# Putative adenylate kinase (Euryarchaeota): nanobody interface notes

## The target and its site

The target was a putative adenylate kinase from Euryarchaeota, possibly one domain of a longer protein. Adenylate kinases shuttle phosphate groups between adenine nucleotides. The binder was a nanobody (VHH) of 118 residues. Every structure, contact and binding outcome on this page was computed, not measured, so each should be read as a prediction.

Target sequence: MMIALSGTPGTGKSSVADMLLQNGITVIRATETVDPYRLGADPDRDTDIIDDEQWAKEFRPIDGVVEGHLSHLLRADRIIILRCRPDILKERLERRGYSEDKVRENVEAELLDVILAEAVDIHGPEKIYEIDTTKDDMTSVTRKVLEVITGTATPASGTVDWLIACGDML

Starting nanobody: QVQLVESGGGLVQPGGSLRLSCVDSRSKFRRRIANWYRQAPGKERELVAALRRPSKTYYADSVKGRFTISRDNAKNTVYLQMRDLKPEDTAVYYCNLFRSSFDRSGPWGQGTQVTVSS

Predicted starting complex, target first:
């Protein structure tokens, strides 16, 4: 069974993946698999341009978790989407030293549900497990992720609407 | 390779209507978030409307009730219907289709000029 752990940068994917590894769960970091699909770099956005369609097409299934903000594009059995309230996300990304433009891009993407919308379009809502990480309790978030892995969680999508809560940030 | 193409702008009198179109031939993910932005001379680009899902839209306060965003997935086309146009709506209008793979920050199109002049 392959499980995707996705979400906008800064939603806690890496921290959850670390805790999953400590619990003996197999985790692949998607960033470690994309090099053959690199099309170039965008120095203005301090980011790489990836042929994500070819990457997702050629990705061989594993028994475990694939962690990364593109992992919801994979043909996984269950899709976990970490969410974070955009004002909190902004603070987290600024502490990482992201440029103002990169922070704005990611905050807007989270406000507009970009990753969730892609995941629902690809997989349907029955495979989607949305988890709000705003409170920074990674132990609690990891417990919810483990419930998805073990099959005891119920699919949930559309559980947050950040434009209602934070639309003035646009 | 492929870019967003905006059209439907023009010169219109106050109170008039225009329908902007945005065609995207790049995407297999036709449910991407569709956005319209505008940029007036000397101002920053601002988000005017966004369509996340059929029941989940966003409109800037300055255009609520006058502008309607929609899409036709079969034609890969996003529309902005503008009614009761005002001089302050004068700007170049751009569309963008958001996705996780950084295409959001890809090249903006040339946009389509809307000029509202009495």
């Amino acid at each position: 069974m392959m499980i995707a752990l996705s979400g906008t940068p800064g939603t806690g994917k890496s921290s959850v993946a670390d805790m999953l590894l400590q619990n003996g769960i197999t985790v692949i970091r998607a960033t470690e698999t994309v090099d053959p699909y690199r099309l170039g770099a965008d120095p203005d956005r301090d980011t790489d341009i990836i042929d994500d369609e070819q990457w997702a097409k050629e990705f061989r299934p594993i028994d475990g978790v694939v962690e990364g903000h593109l992992s919801h594009l994979l043909r996984a059995d269950r899709i976990i989407i970490l969410r974070c309230r955009p004002d909190i996300l902004k603070e987290r990304l600024e502490r990482r030293g992201y440029s103002e433009d990169k922070v704005r891009e990611n905050v807007e993407a989270e406000l507009l549900d970009v990753i969730l919308a892609e995941a629902v379009d690809i997989h349907g809502p029955e495979k989607i497990y949305e988890i709000d990480t705003t409170k920074d309790d990674m132990t609690s978030v990891t417990r919810k992720v483990l419930e998805v892995i073990t099959g005891t969680a119920t699919p949930a999508s559309g559980t947050v609407d950040w434009l209602i809560a934070c639309g003035d940030m646009l | 390779q492929v870019q967003l193409v905006e059209s439907g702008g023009g010169l219109v009198q106050p109170g008039g209507s225009l329908r902007l179109s945005c065609v995207d031939s790049r995407s297999k993910f036709r449910r991407r978030i569709a956005n319209w932005y505008r940029q007036a001379p000397g101002k920053e680009r601002e988000l005017v409307a966004a369509l996340r899902r059929p029941s989940k839209t966003y409109y800037a306060d300055s255009v609520k009730g006058r502008f309607t965003i929609s899409r036709d997935n079969a034609k890969n086309t996003v529309y902005l219907q503008m009614r009761d146009l005002k001089p302050e709506d004068t700007a170049v209008y751009y569309c963008n289709l958001f996705r996780s793979s950084f295409d959001r920050s890809g090249p903006w199109g040339q946009g389509t000029q809307v000029t509202v002049s009495s």

Residues were numbered sequentially along each chain, not by an antibody scheme. The site combined a greasy patch, including Leu112, Val114, Ile115 and Leu163, with many acidic residues: Asp52, Glu53, Glu105, Glu108, Asp113, Glu118, Asp121 and Asp161. A strand from Thr47 to Ile50 lay along one side.

The starting nanobody met this surface with all three CDRs, and with many basic side chains. Each variant below was built on the current lead, which at first was this starting design.

## CDR2 centre, CDR1 core and CDR3 loop

The first variant carried R52D, in CDR2. The binder's Arg52 had rested against target Leu112 and Leu163 and formed salt bridges with target Asp113 and Asp161. R52D on this binder was predicted to bind the target more loosely, and the current lead stayed in place. The new aspartate sat near Asp113, where two negative charges probably repelled each other. Binder Arg31 and Arg53 also lost their salt bridges, though Lys56 gained one with Asp113.

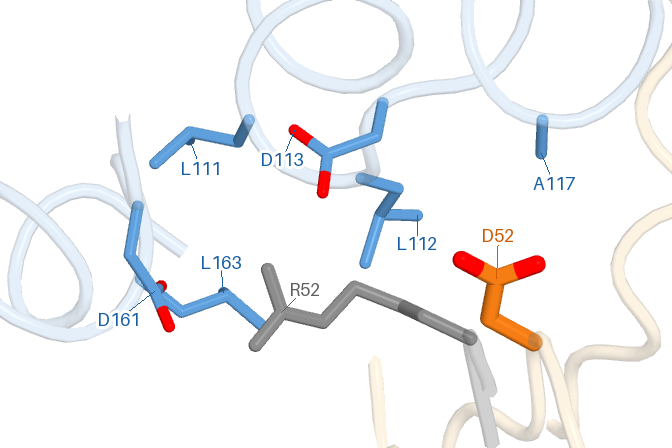
Close-up of R52D, with the old side chain in gray, the new one in orange and target residues Leu112, Asp113, Asp161 and Leu163 among those in blue. In every panel, a dashed line is a polar contact in that particular model; only those that persist from model to model count as bonds in the text.

The next variant tested I33S, in CDR1. Ile33 had made a nonpolar contact with target Val114. The effect of I33S on binding, judged against the current lead, was predicted to be neutral, so the swap was not kept. Ser33 only grazed Val114, and the whole binding pose moved. That shift made the result hard to pin on one side chain.

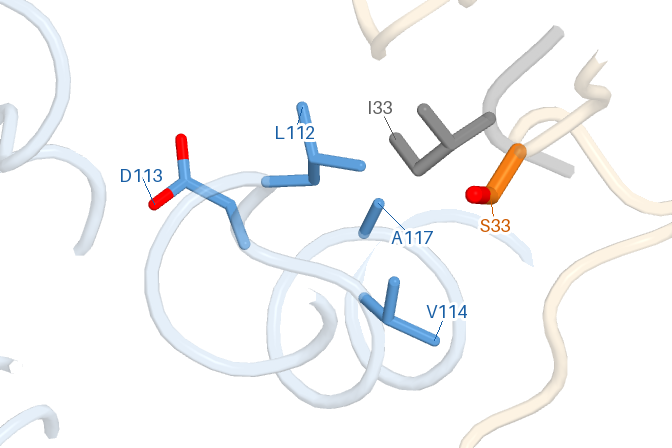
Close-up of I33S, with target residues Leu112, Asp113, Val114 and Ala117 drawn.

D103G followed, in CDR3. Asp103 had held no lasting contact with the target. Computed against the current lead, D103G came out positive for binding, and it became the new current lead. Gly103 came just within reach of target Glu105, and binder Phe98 now also touched Ala109. Removing a negative charge near an acidic residue may have helped.

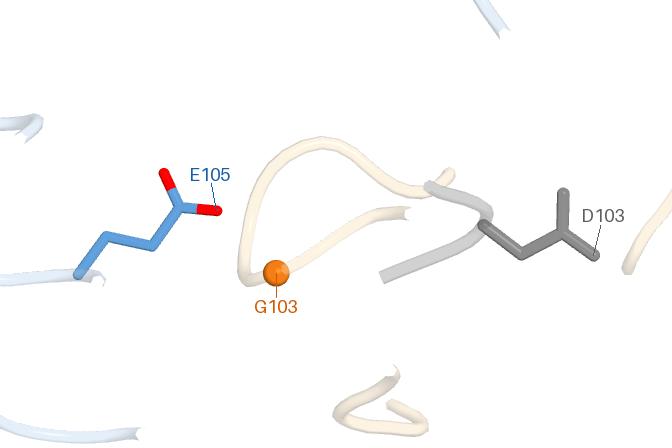
Close-up of D103G, with the old binder laid onto the new pose and target residue Glu105 drawn.

## CDR1 edge and the base of CDR3

The next variant joined two swaps, R31K/F98M. Arg31, in CDR1, had only brushed target Asp121. Phe98, in CDR3, had covered Glu105, Glu108, Ala109, Leu112 and Val114. When R31K/F98M was introduced, the complex with the target was predicted to be no different, and the current lead stood. Met98 kept most of the phenylalanine's contacts, losing only Glu105, while Lys31 touched nothing for long. Methionine is also nonpolar, which probably explained how well it stood in.

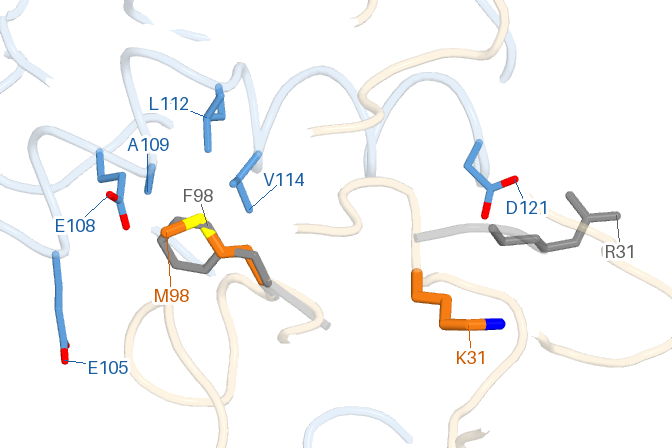
Close-up of R31K/F98M, with target residues Glu105, Glu108, Ala109, Leu112, Val114 and Asp121 drawn.

R31K was then tried alone, again starting from an arginine that just skimmed Asp121. On this binder it was predicted to bind the target just like the current lead, which was retained. Lys31 made the same marginal contact. Both side chains are long and positively charged, so little had likely changed.

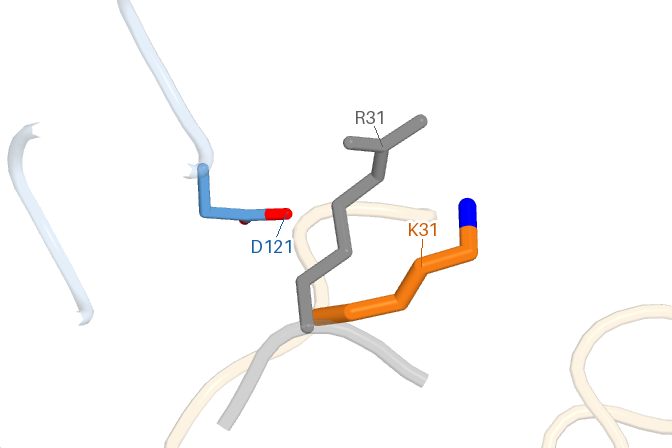
Close-up of R31K, with target residue Asp121 drawn.

K28D changed another CDR1 residue. Lys28 had formed a salt bridge with target Glu53. The effect of K28D, judged against the current lead, was predicted to be neutral, and the swap was set aside. Asp28 made no durable contact, and binder Leu47 and Tyr58 each lost one neighbor. Binder Arg104 moved against Glu105. The lost salt bridge apparently contributed little.

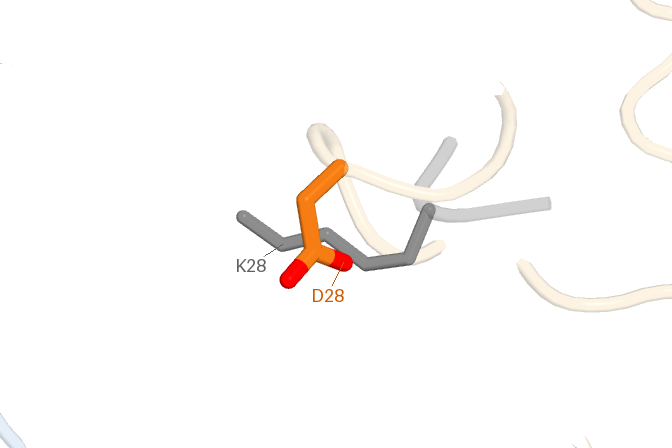
Close-up of K28D, with the old binder laid onto the new pose and no target residue close enough to be drawn.

R99D reversed a charge in CDR3, where Arg99 had formed a salt bridge with target Asp52. Computed against the current lead, R99D was flat for binding and was not carried forward. Asp99 ended up near Glu118, an unfavorable pairing of like charges, but the pose moved and binder Lys28 and Arg31 both formed salt bridges with Asp52. Those replacements probably offset the reversal.

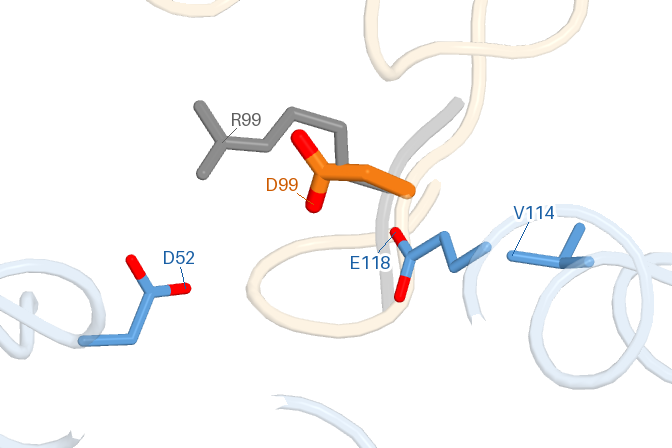
Close-up of R99D, with target residues Asp52, Val114 and Glu118 drawn.

## Ser100, Tyr58 and their surroundings

S100L altered the middle of CDR3. Ser100 had been hydrogen-bonded to target Glu118 through both its backbone and its side chain. When S100L was introduced, the complex with the target was predicted to be weaker, leaving the current lead unchanged. Leu100 found nonpolar company in Ala109 and Ile115, and also lay against His69, but both hydrogen bonds to Glu118 were gone. The larger side chain probably disturbed a close fit.

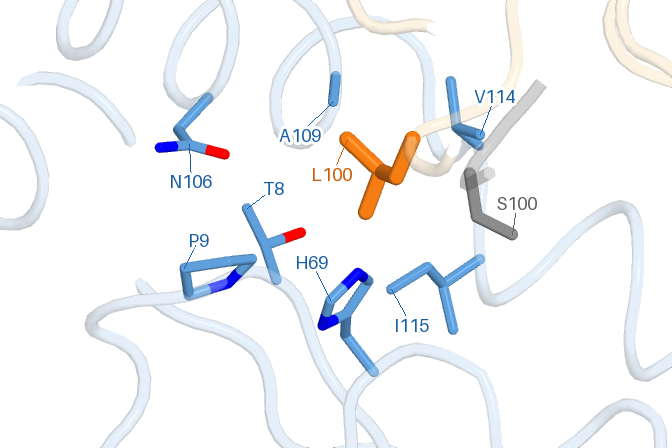
Close-up of S100L, with target residues Pro9, His69, Asn106, Ala109, Val114 and Ile115 among those drawn.

Y58P came next, in CDR2. Tyr58 had spread across target Leu163 and Leu170. Y58P on this binder was predicted to bind more loosely, so tyrosine remained in the current lead. Pro58 still met Leu163 but no longer reached Leu170. The loss of a broad aromatic ring was the likely reason.

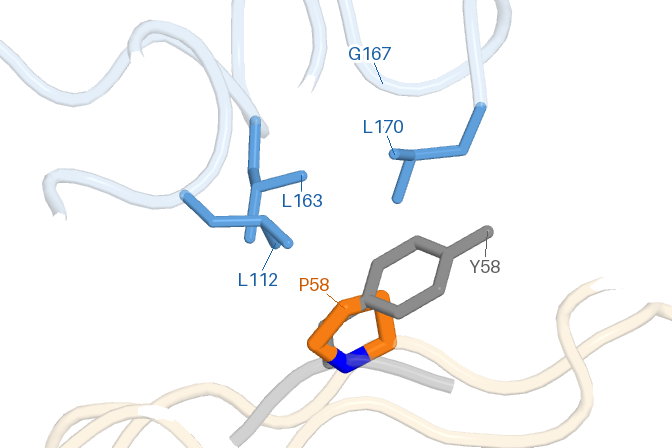
Close-up of Y58P, with target residues Leu112, Leu163, Gly167 and Leu170 drawn.

R31I returned to the CDR1 arginine at the margin of Asp121. The effect of R31I, judged against the current lead, was predicted to be neutral, and the lead did not change. Ile31 held no steady contact. Nearby, Lys28 formed a salt bridge with target Asp51 and Phe29 gained contacts, while Arg104 lost its salt bridge with Glu108. Position 31 seemed too peripheral for its charge to matter much.

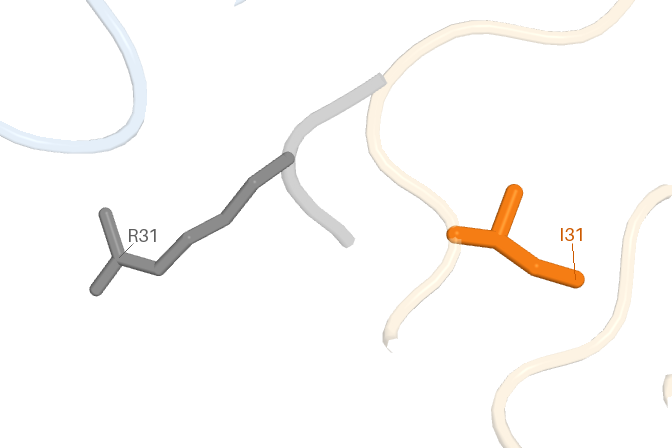
Close-up of R31I, with the old binder laid onto the new pose and no target residue close enough to be drawn.

F98M was also tested alone, replacing the phenylalanine that touched Glu105, Glu108, Ala109, Leu112 and Val114. Computed against the current lead, it was flat for binding, and Phe98 was kept. Met98 retained only Leu112 and Val114, and binder Tyr37 lost a hydrogen bond to Glu108. Keeping a nonpolar side chain on those two residues was probably enough.

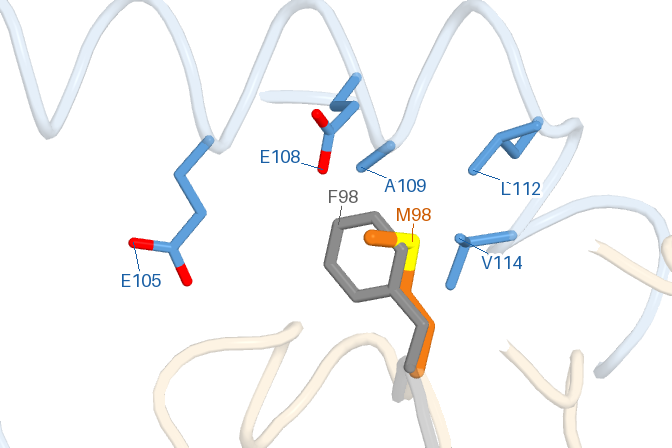
Close-up of F98M, with target residues Glu105, Glu108, Ala109, Leu112 and Val114 drawn.

## CDR2 floor and the CDR3 turn

The variant A50P/S105A paired a CDR2 swap with one late in CDR3. Ala50 had just reached target Leu112, and Ser105 had just reached Thr47. When the pair was introduced, the complex was predicted to be weaker, and the current lead held. Yet Pro50 pressed more firmly on Leu112, and the backbone of Ala105 hydrogen-bonded to target Arg45. The contacts did not explain the loss, and neither swap could be singled out.

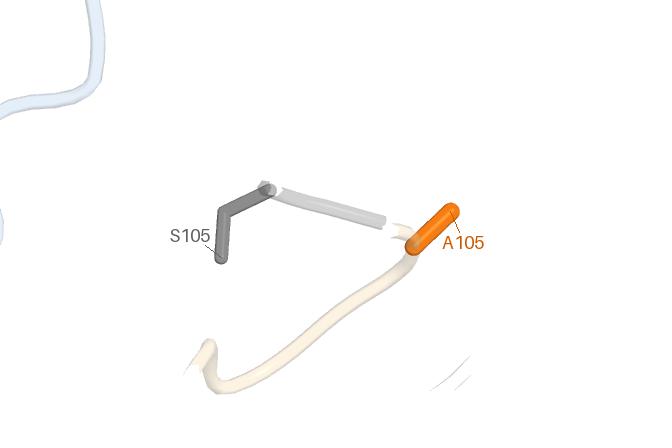
Close-up of S105A, with the old binder laid onto the new pose and no target residue close enough to be drawn.

S100R went back to the serine that was hydrogen-bonded to Glu118. S100R on this binder was predicted to bind the target far more loosely, a large drop, and Ser100 stayed. Arg100 did form salt bridges with target Asp52 and Glu118, and lay against Leu70 and Leu73. Even so, binder Ser101 lost its contacts with Asp52, and Tyr37 its hydrogen bond to Glu108. A side chain this long probably crowded its surroundings, at a cost the new salt bridges did not repay.

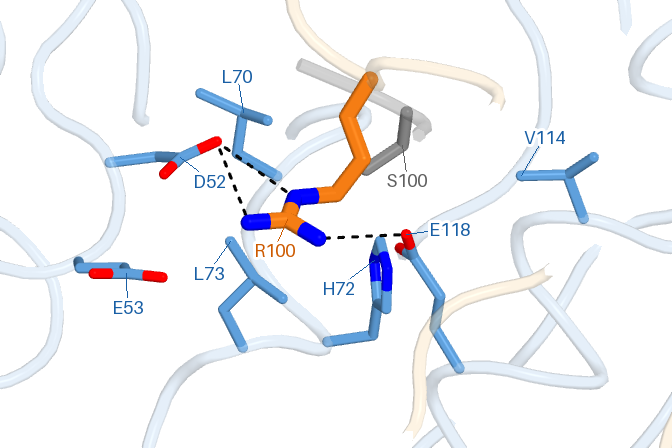
Close-up of S100R, with target residues Asp52, Glu53, Leu70, His72, Leu73, Val114 and Glu118 drawn.

Y58G/R104P changed CDR2 and CDR3 together. Tyr58 had covered Leu163 and Leu170, while Arg104 had formed a salt bridge with target Glu108 and a backbone hydrogen bond to Glu105. The effect of the pair, judged against the current lead, was predicted to be a reduction, and neither swap was kept. Gly58 scarcely met Leu163. Pro104 touched Glu105 and made a backbone hydrogen bond to target Arg45. Losing the tyrosine ring probably hurt, but the share due to R104P was unclear.

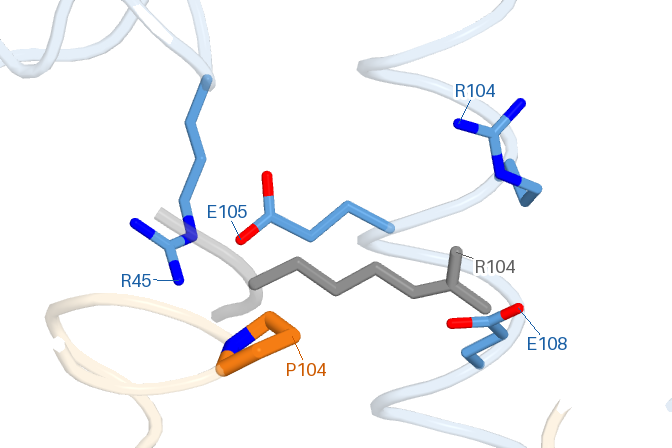
Close-up of R104P, with target residues Arg45, Arg104, Glu105 and Glu108 drawn.

## Phe98, Arg53 and Arg104

F98R put a positive charge where Phe98 had covered a mixture of acidic and nonpolar residues. Computed against the current lead, it was flat for binding, so Phe98 remained. Arg98 formed a salt bridge with target Glu108 and a hydrogen bond to the backbone of Glu105, while still touching Ala109 and Val114. The gain in charge pairing probably balanced the lost nonpolar contact.

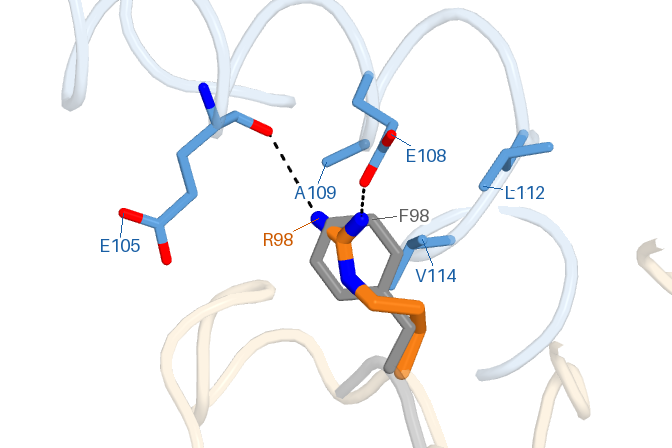
Close-up of F98R, with target residues Glu105, Glu108, Ala109, Leu112 and Val114 drawn.

R53H altered a CDR2 arginine that, in the current lead, did no more than skim target Ala117. When R53H was introduced, the complex was predicted to be no different, and the lead was unchanged. His53 kept no stable contact. With so little to lose, a neutral result was unsurprising.

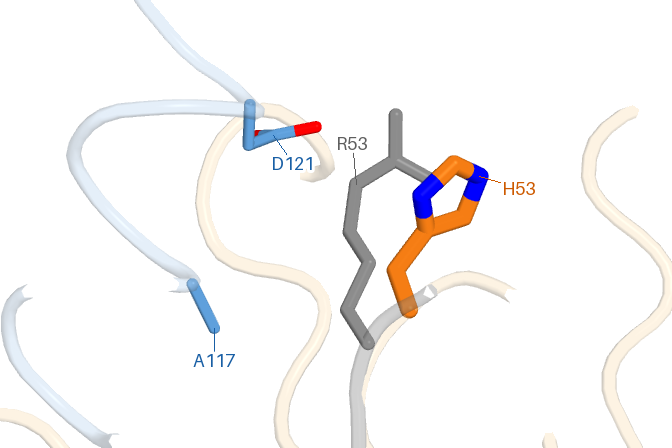
Close-up of R53H, with target residues Ala117 and Asp121 drawn.

R104F replaced the CDR3 arginine that had paired with Glu108 and hydrogen-bonded to Glu105 through its backbone. R104F on this binder was predicted to bind the target more tightly, and it became the new current lead. Phe104 settled among Pro9, Asn106, Ala109, Val114 and Ile115. A large aromatic side chain probably suited this mostly nonpolar pocket better than a charged one.

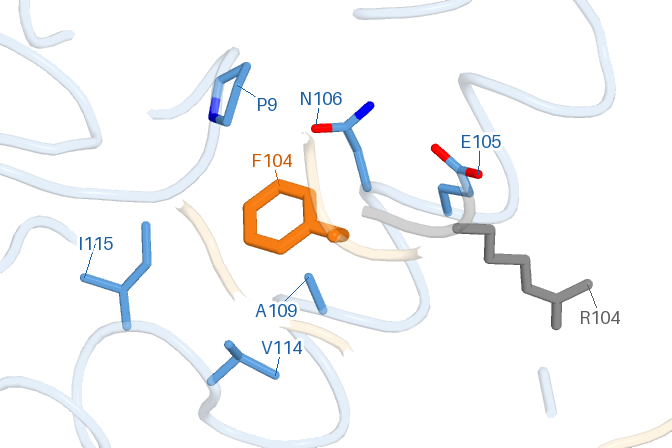
Close-up of R104F, with the old binder laid onto the new pose and target residues Pro9, Glu105, Asn106, Ala109, Val114 and Ile115 drawn.

## Arg52 and Phe102

R52I/F102E combined a CDR2 swap with one in CDR3. Arg52 still touched Leu112 and Leu163 and held salt bridges with Asp113 and Asp161. Phe102 lay against target Ile49 and made a backbone hydrogen bond to target Arg45. The effect of the pair, judged against the current lead, was predicted to be an improvement, and both swaps were carried forward. Ile52 kept Leu112, and Glu102 kept the backbone hydrogen bond. Lys28 also formed a salt bridge with Asp52. A nonpolar side chain plausibly suited Leu112, but the two swaps were never separated, so the credit stayed shared.

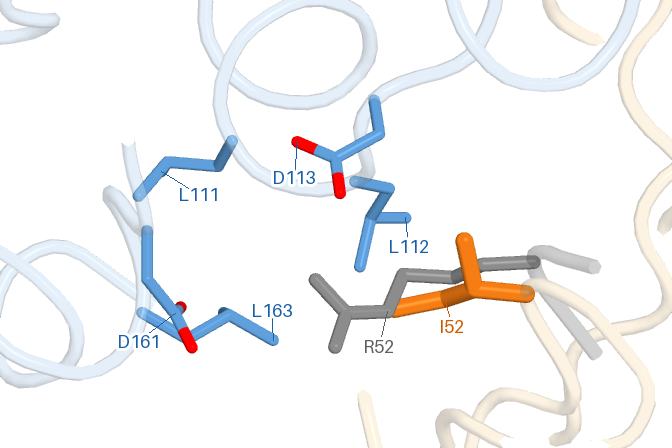
Close-up of R52I, with target residues Leu111, Leu112, Asp113, Asp161 and Leu163 drawn.

## The overall best design

The overall best was this last lead, the starting nanobody with D103G, R104F and R52I/F102E. It was predicted to bind far better than the start, with a confidently modelled interface.

Final nanobody: QVQLVESGGGLVQPGGSLRLSCVDSRSKFRRRIANWYRQAPGKERELVAALIRPSKTYYADSVKGRFTISRDNAKNTVYLQMRDLKPEDTAVYYCNLFRSSEGFSGPWGQGTQVTVSS

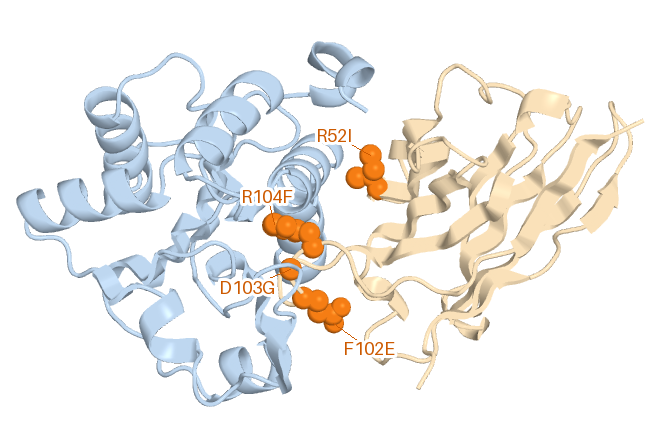
The whole final complex, with the target in pale blue, the binder in pale orange and the side chains that differ from the start as orange spheres.

## What this target wanted from a binder

The predictions favored a nonpolar, aromatic side chain at position 104, filling the pocket around Pro9, Ala109, Val114 and Ile115. They favored tyrosine at 58, over Leu163 and Leu170, since both variants without it fell behind, one of them with a second swap. At 100 they favored a small, polar serine bonded to Glu118; leucine was worse there and arginine far worse, despite its new salt bridges.

At 52, aspartate beside Asp113 was disfavored. Isoleucine was accepted together with F102E, while Lys56 and Arg53 still paired with Asp113 in the final model. Glycine was favored over aspartate at 103.

Other positions were forgiving. Phenylalanine, methionine and arginine performed alike at 98, and swaps at 28, 31, 33, 53 and 99 were neutral, so a salt bridge at the rim was no guarantee of a gain. The predictions advised against an acid near Asp113, bulk at 100 and the loss of the ring at 58. They also gave reason for caution with A50P and S105A, which were tested only together.